The target was a PaaI family thioesterase from Brevibacillus: MSITERPKRIEAGFEQHIGMQLRRMEKGHMVVELPITPELLNAGNLLHGGVVASLLDHVIGLTIRTHTGHRLVTVNLNIHYLASAKEGDLIVGTAKIRHIGKSLATGEGEVRNGTGKLLAIASATFKQLPNNLNEVKE

The starting design was a 76-residue helical minibinder: SRKMIKEVQKFLESVFERVSKNNEDKEVLEEILKELKAVKKDFKANAGKSPAVEATISTLQFYISIVESLINRLSQ

Backbone model:
């Protein structure tokens, strides 16, 4: 599925392929879970940093979009990796909105394992896209 | 219309609260989904056309997708 298409599901092909699952809609925050399978590990048998980045991008973006209604494009994602995760872990991404501007929006995110240990923190900036839904044309 | 947009915004705040309290209740979530679809249909038919109207429709559809995802998870 190309980046220019607008799927109606909130889990696109990539997120579904990796195994991301919307767990909860909590007050002010979305909660996304990701079970760690062998395919998500790096060569050192630890969770690949790119997977953590993908979870953070996804959960921060979902949280902002529920608030603003605009589709988003990632401008910037800054991550501090604080601890490792391993095969068999469940990791959980959460986010909060920091600032909503006219065209840009920023948020913060965290990833924790199933025992609550903090694995990563991030900040992200998104560009808000014009709302031009296929439903309006169809 | 600005009045219709504000009414949808209040409705969505209510939806958010109800989903937050009922993440594991498939029957309540299905009721919410039916309400979301009905509100979206009515809003599209009556609200006119503007960037603000388009944003509101997009948010309604996004909430529909969220609730559908939660229901699907509970059905597995």
């Amino acid at each position: 599925m190309s980046i220019t298409e607008r799927p109606k599901r909130i889990e696109a092909g990539f997120e579904q392929h990796i195994g991301m699952q919307l767990r909860r809609m909590e007050k002010g925050h979305m909660v996304v879970e990701l079970p760690i399978t062998p395919e998500l590990l790096n060569a050192g048998n630890l969770l690949h940093g790119g997977v953590v980045a993908s979870l953070l991008d996804h959960v921060i973006g979902l949280t902002i979009r529920t608030h603003t209604g605009h589709r988003l494009v990632t401008v910037n994602l800054n991550i501090h990796y604080l601890a490792s995760a391993k095969e068999g872990d469940l990791i959980v991404g959460t986010a909060k909105i920091r600032h909503i501007g006219k065209s840009l929006a920023t948020g913060e995110g965290e990833v924790r394992n199933g025992t609550g240990k903090l694995l990563a923190i991030a900040s992200a900036t998104f560009k808000q896209l014009p709302n031009n839904l296929n439903e309006v044309k169809e | 219309s600005r009045k219709m947009i504000k009414e949808v915004q209040k409705f969505l705040e209510s939806v958010f609260e109800r989903v937050s309290k009922n993440n594991e209740d498939k029957e309540v979530l299905e009721e919410i989904l039916k309400e979301l679809k009905a509100v979206k249909k009515d809003f599209k038919a009556n609200a006119g056309k503007s960037p603000a109207v388009e944003a509101t429709i997009s948010t309604l559809q996004f909430y529909i997708s969220i609730v559908e995802s939660l229901i699907n998870r509970l059905s597995q």

The site spanned a target strand carrying L22, R23, R24 and M25, and a nearby helix carrying L62, R65 and T66. The binder met it mainly through helix 3, helped by helix 1 and the following loop. Every structure and binding outcome here is a prediction, with no experimental measurement behind it. Each trial was made on the best design so far, called the template.

Trial 1 combined F62Y/S69Y/L70Q in helix 3. Binder F62 had rested against target I10, L62, R65 and T66, S69 had grazed target I10 and L22, and L70 had leaned on target L22. The mutant's predicted binding was greatly diminished. It could not be placed reliably, so neither a particular contact nor a single swap could be blamed.

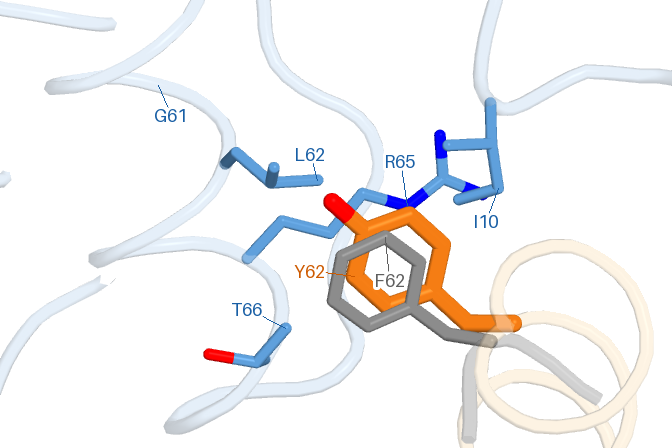
F62Y, with the old side chain in gray, the new one in orange, and target I10, G61, L62, R65 and T66 in blue. The close-ups each come from a single predicted structure, whose polar contacts are dashed; the text follows the consensus of the predictions, so the two can differ.

Trial 2 made the swap Q61S in helix 3, where the glutamine had only brushed target K8. Modelled affinity was similar to that of the template, which stayed in place. The serine made no lasting contact, suggesting that the longer side chain had contributed little.

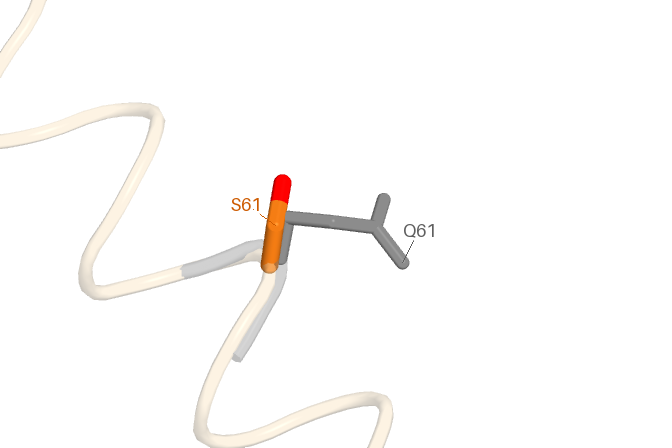
Q61S, with the old binder laid onto the new pose and no target residue close enough to draw.

Trial 3 tested R73D near the end of helix 3. The arginine had lain against target R23 and hydrogen-bonded to its backbone, despite their shared positive charge. In this variant, the computed interaction was weakened. No dependable pose emerged, but the arginine's reach and backbone bond may have mattered more than relief from charge repulsion.

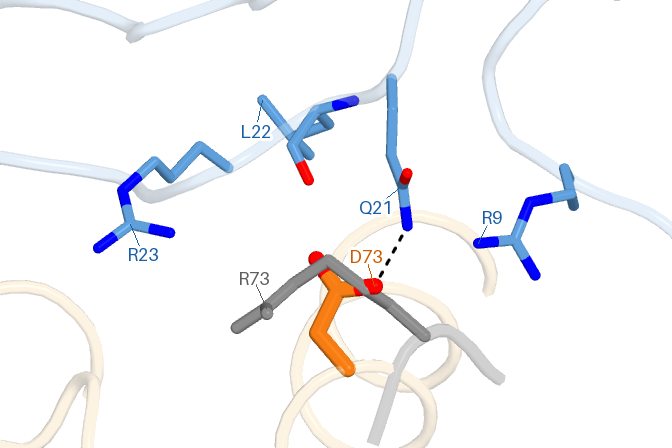
R73D beside target R9, Q21, L22 and R23.

Trial 4 brought A55L/S65V/I66D to helix 3. Binder A55 had grazed target N131, S65 had hydrogen-bonded to the backbone of target K8, and I66 had sat among target I10, M25 and M30. In silico, affinity declined sharply relative to the template. The binding geometry was uncertain. Placing a charged aspartate among nonpolar side chains was a plausible cost, though the other swaps could have contributed.

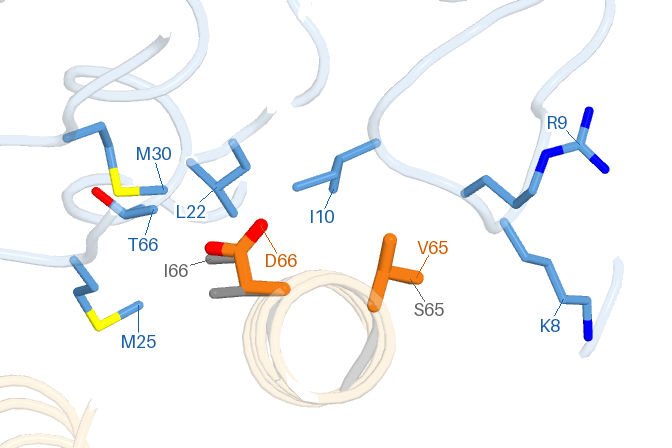
I66D and S65V, with the variant laid onto the earlier pose, near target K8, I10, L22, M25 and M30.

Trial 5 introduced L70D, replacing the helix 3 leucine that leaned on target L22. Predicted binding was greatly diminished, and the mutant had no reliable placement. Aspartate is costly to remove from water and probably made a poor partner for the target's leucine.

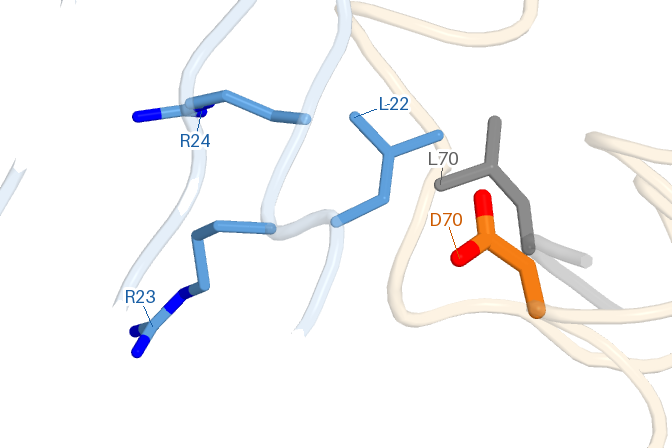
L70D beside target L22, R23 and R24.

Trial 6 tested I66T, at the helix 3 isoleucine that contacted target I10, M25 and M30. Expected affinity was similar, and the template was retained. The threonine only skimmed those residues and target L22. That a smaller, more polar residue did about as well suggested that isoleucine had gained little from this patch.

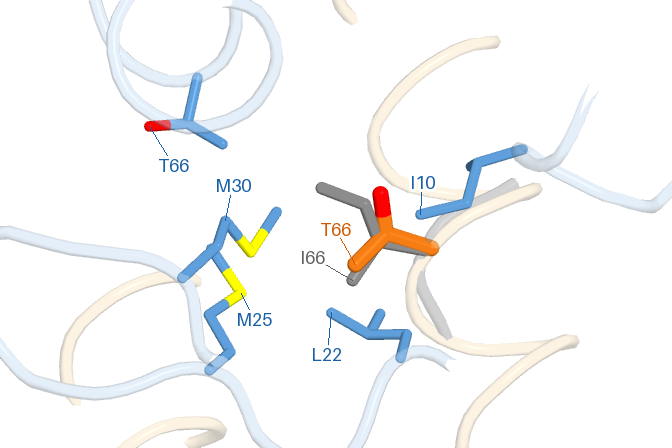
I66T among target I10, L22, M25, M30 and T66.

Trial 7 tested I66L, again replacing the isoleucine that lay against target I10, M25 and M30. The modelled interaction was greatly strengthened, and this variant became the template. The pose shifted, with the leucine settling against target L22, M25 and L62. Binder R2 and I5 now reached target L133, and binder L70 reached target M25. Binder E24 lost its salt bridge to target R24, and binder F62 left target I10. Shape probably mattered more than hydrophobicity alone: isoleucine and threonine both branch next to the backbone, whereas leucine branches farther out and suits a helix better.

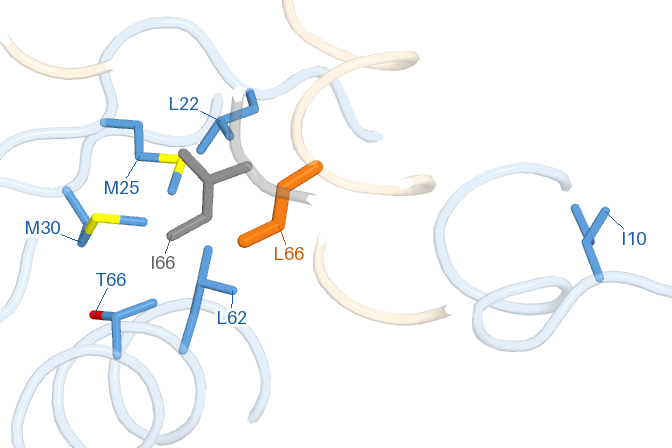
I66L among target I10, L22, M25, M30, L62 and T66.

Trial 8 repeated Q61S on the new template, where the glutamine had no stable target partner. In silico, affinity was on par with the template, and the swap was not kept. The serine brushed target E11, while binder S20 lost a hydrogen bond to the backbone of target M25. Once again, little seemed to depend on side-chain length here.

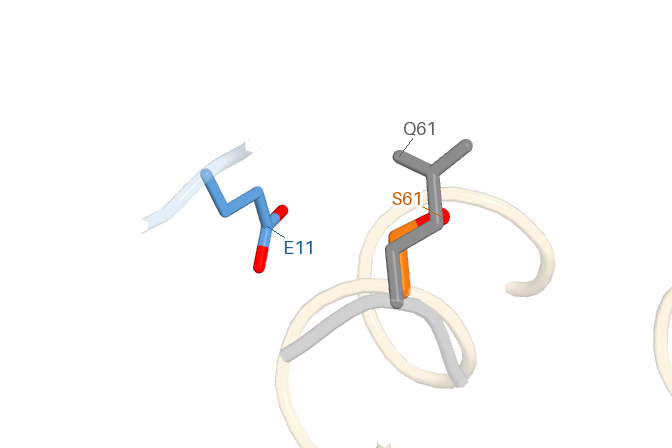
Q61S beside target E11.

Trial 9 made L70Q alone, at a leucine now touching target L22 and M25. The mutant's predicted binding was diminished. The glutamine stayed against target L22 and hydrogen-bonded to the backbone of target R23, and binder R73 gained bonds to the same strand. However, binder R73 lost its salt bridge to target E33, and binder R2 and S20 lost their links to target L133 and M25, respectively. Together with L70D, this suggested that polar groups were a poor substitute for nonpolar packing here.

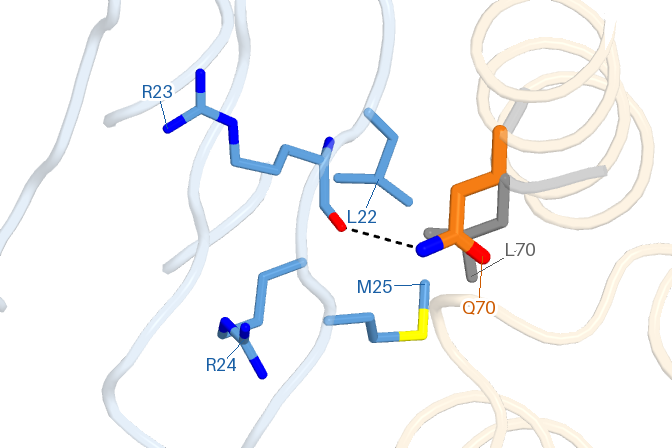
L70Q beside target L22, R23, R24 and M25.

Trial 10 placed N23E in the loop after helix 1. The asparagine had rested on target R24 and M25 and hydrogen-bonded to the latter's backbone. Computed affinity was far lower than the template's, with no trustworthy pose to inspect. Glutamate is longer, charged and lacks the amide's hydrogen-bond donor, so it may have fitted poorly against the strand, even with an arginine nearby.

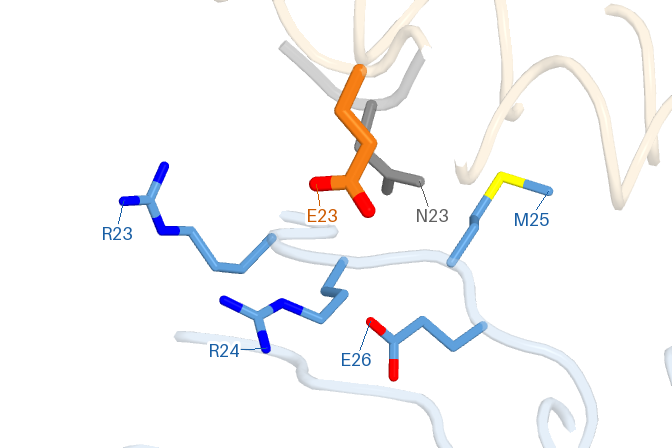
N23E beside target R23, R24, M25 and E26.

Trial 11 combined R2L/A52H/L70I. Binder R2 in helix 1 and A52 in helix 3 had both touched target L133, while L70 had covered target L22 and M25. The predicted interaction was severely weakened, and the binder's placement was unresolved. Isoleucine's branching may have disturbed packing at binder position 70, but that swap was never tested alone.

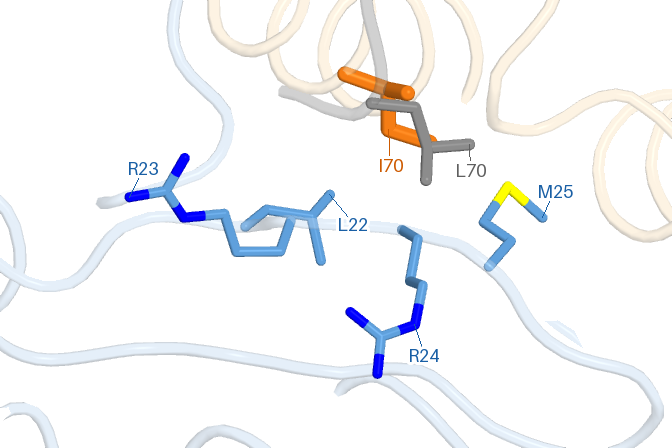
L70I beside target L22, R23, R24 and M25.

Trial 12 tested F16I in helix 1, where the ring had spanned target M25, E26, K27 and T66. In silico, affinity roughly matched that of the template, which was retained. Of those partners, the isoleucine kept only K27. Binder L70 gained contact with target R24, while binder R2 and S20 lost their links to target L133 and M25. The contacts did not explain why these losses cost so little.

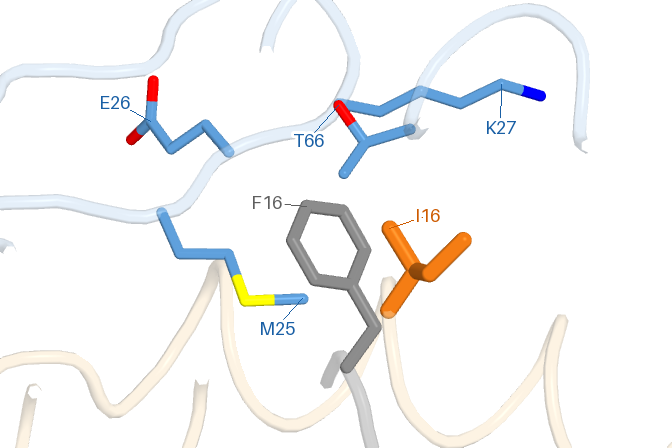
F16I beside target M25, E26, K27 and T66.

Trial 13 combined R2K/N46H/T59N, one swap in each helix. Binder R2 had rested on target L133, N46 had had no persistent contact, and T59 had grazed target R65, R71 and N131. Predicted binding was enhanced, and all three swaps entered the template. Binder K2 lay against target L133 and E138, and H46 remained without a partner. Binder N59 hydrogen-bonded to target R65 and the backbone of target G69, and binder S58 also bonded to that arginine, although binder L70 left target M25. The new polar network was a plausible source of the gain, as was a lysine near a glutamate, but their effects could not be separated.

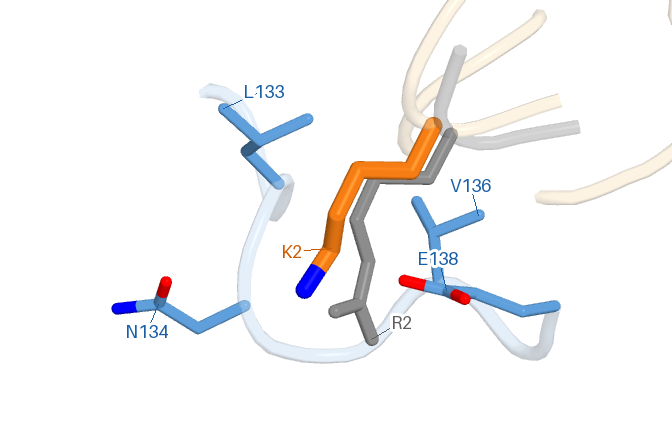
R2K beside target L133, N134, V136 and E138.

Trial 14 combined S20K/P51Q/N59Q. Binder S20 in helix 1 had bonded to the backbone of target M25 and touched target E26. In helix 3, P51 had rested on target N132, and N59 had bonded to target R65 and G69. Modelled affinity was far lower. In a shifted pose, binder K20 lay against target E26 and K27, Q51 skimmed target P130 and N131, and Q59 touched target G69. New contacts formed elsewhere, but binder K2, I5 and K6 all left target L133. The longer side chains at binder positions 20 and 59 lost the earlier hydrogen bonds, a likely cost, though no swap was isolated.

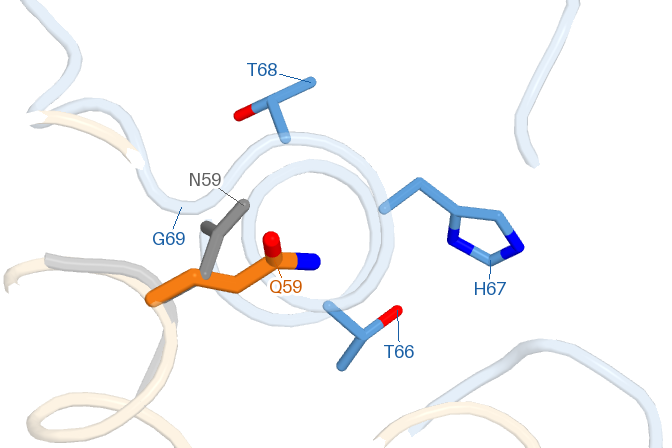
N59Q, with the old binder laid onto the new pose, near target T66, H67, T68 and G69.

Trial 15 made F62Y alone, at the helix 3 ring seated against target L62, R65 and T66. In this variant, the computed interaction was weakened. The tyrosine kept target L62 and R65 but lost T66. Binder F16 gained target M30, and binder R73 no longer packed against target E33. The added hydroxyl probably fitted poorly in a spot suited to a plain nonpolar ring.

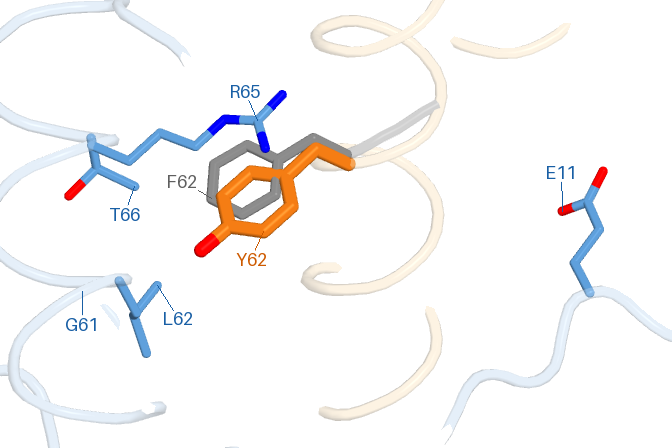
F62Y among target E11, G61, L62, R65 and T66.

Trial 16 tested Q9K in helix 1, where the glutamine had lightly touched target L133. In silico, affinity was on par with the template, and the swap was not kept. The lysine found no steady partner, and binder K2 lost contact with target L133. Binder position 9 appeared to be peripheral.

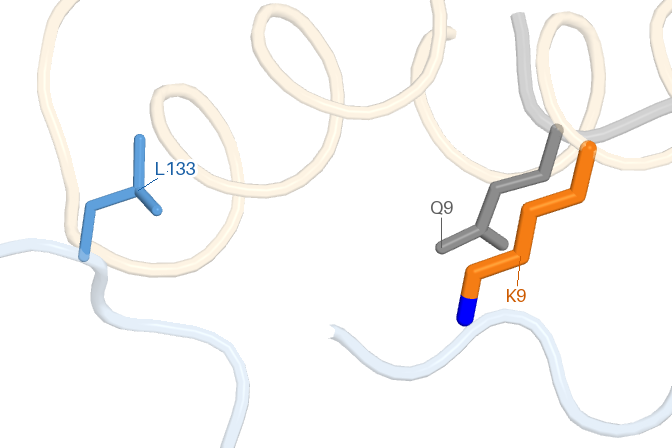
Q9K beside target L133.

The best design was that of trial 13, carrying R2K/N46H/T59N/I66L. Its interface was modelled with confidence, and it was predicted to bind far better than the start: SKKMIKEVQKFLESVFERVSKNNEDKEVLEEILKELKAVKKDFKAHAGKSPAVEATISNLQFYISLVESLINRLSQ

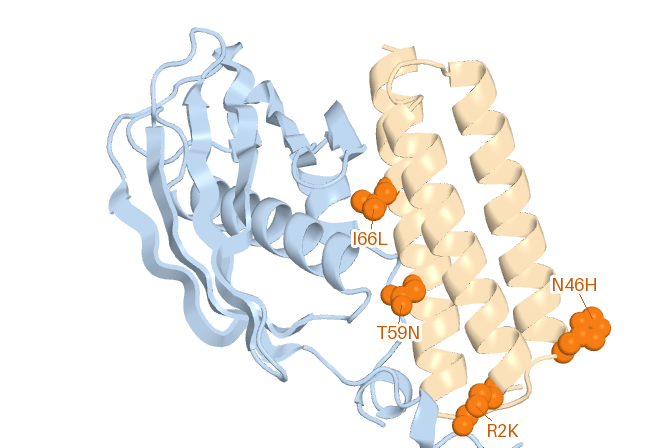
The whole final complex, with the target in pale blue, the binder in pale orange, and side chains that differ from the start as orange spheres.

Overall, the predictions favored a nonpolar core on binder helix 3. Leucine at position 66, against target L22, M25 and L62, gave the clearest gain. It was flanked by phenylalanine at binder position 62, against the target helix, and leucine at 70, against target L22. Around that core, the models favored asparagine at binder position 23 for the backbone of target M25, and arginine at 73 within reach of target E33. Binder S20, S58 and N59 supplied further hydrogen bonds, and K2, I5 and K6 covered target L133, although their individual value was not established.

The predictions argued against acidic swaps at binder positions 23, 70 and 73, glutamine at 70 and tyrosine at 62. Less certainly, they disfavored aspartate at 66 and longer side chains at 20 and 59. Binder positions 9, 16 and 61 tolerated the swaps tried, with no predicted gain.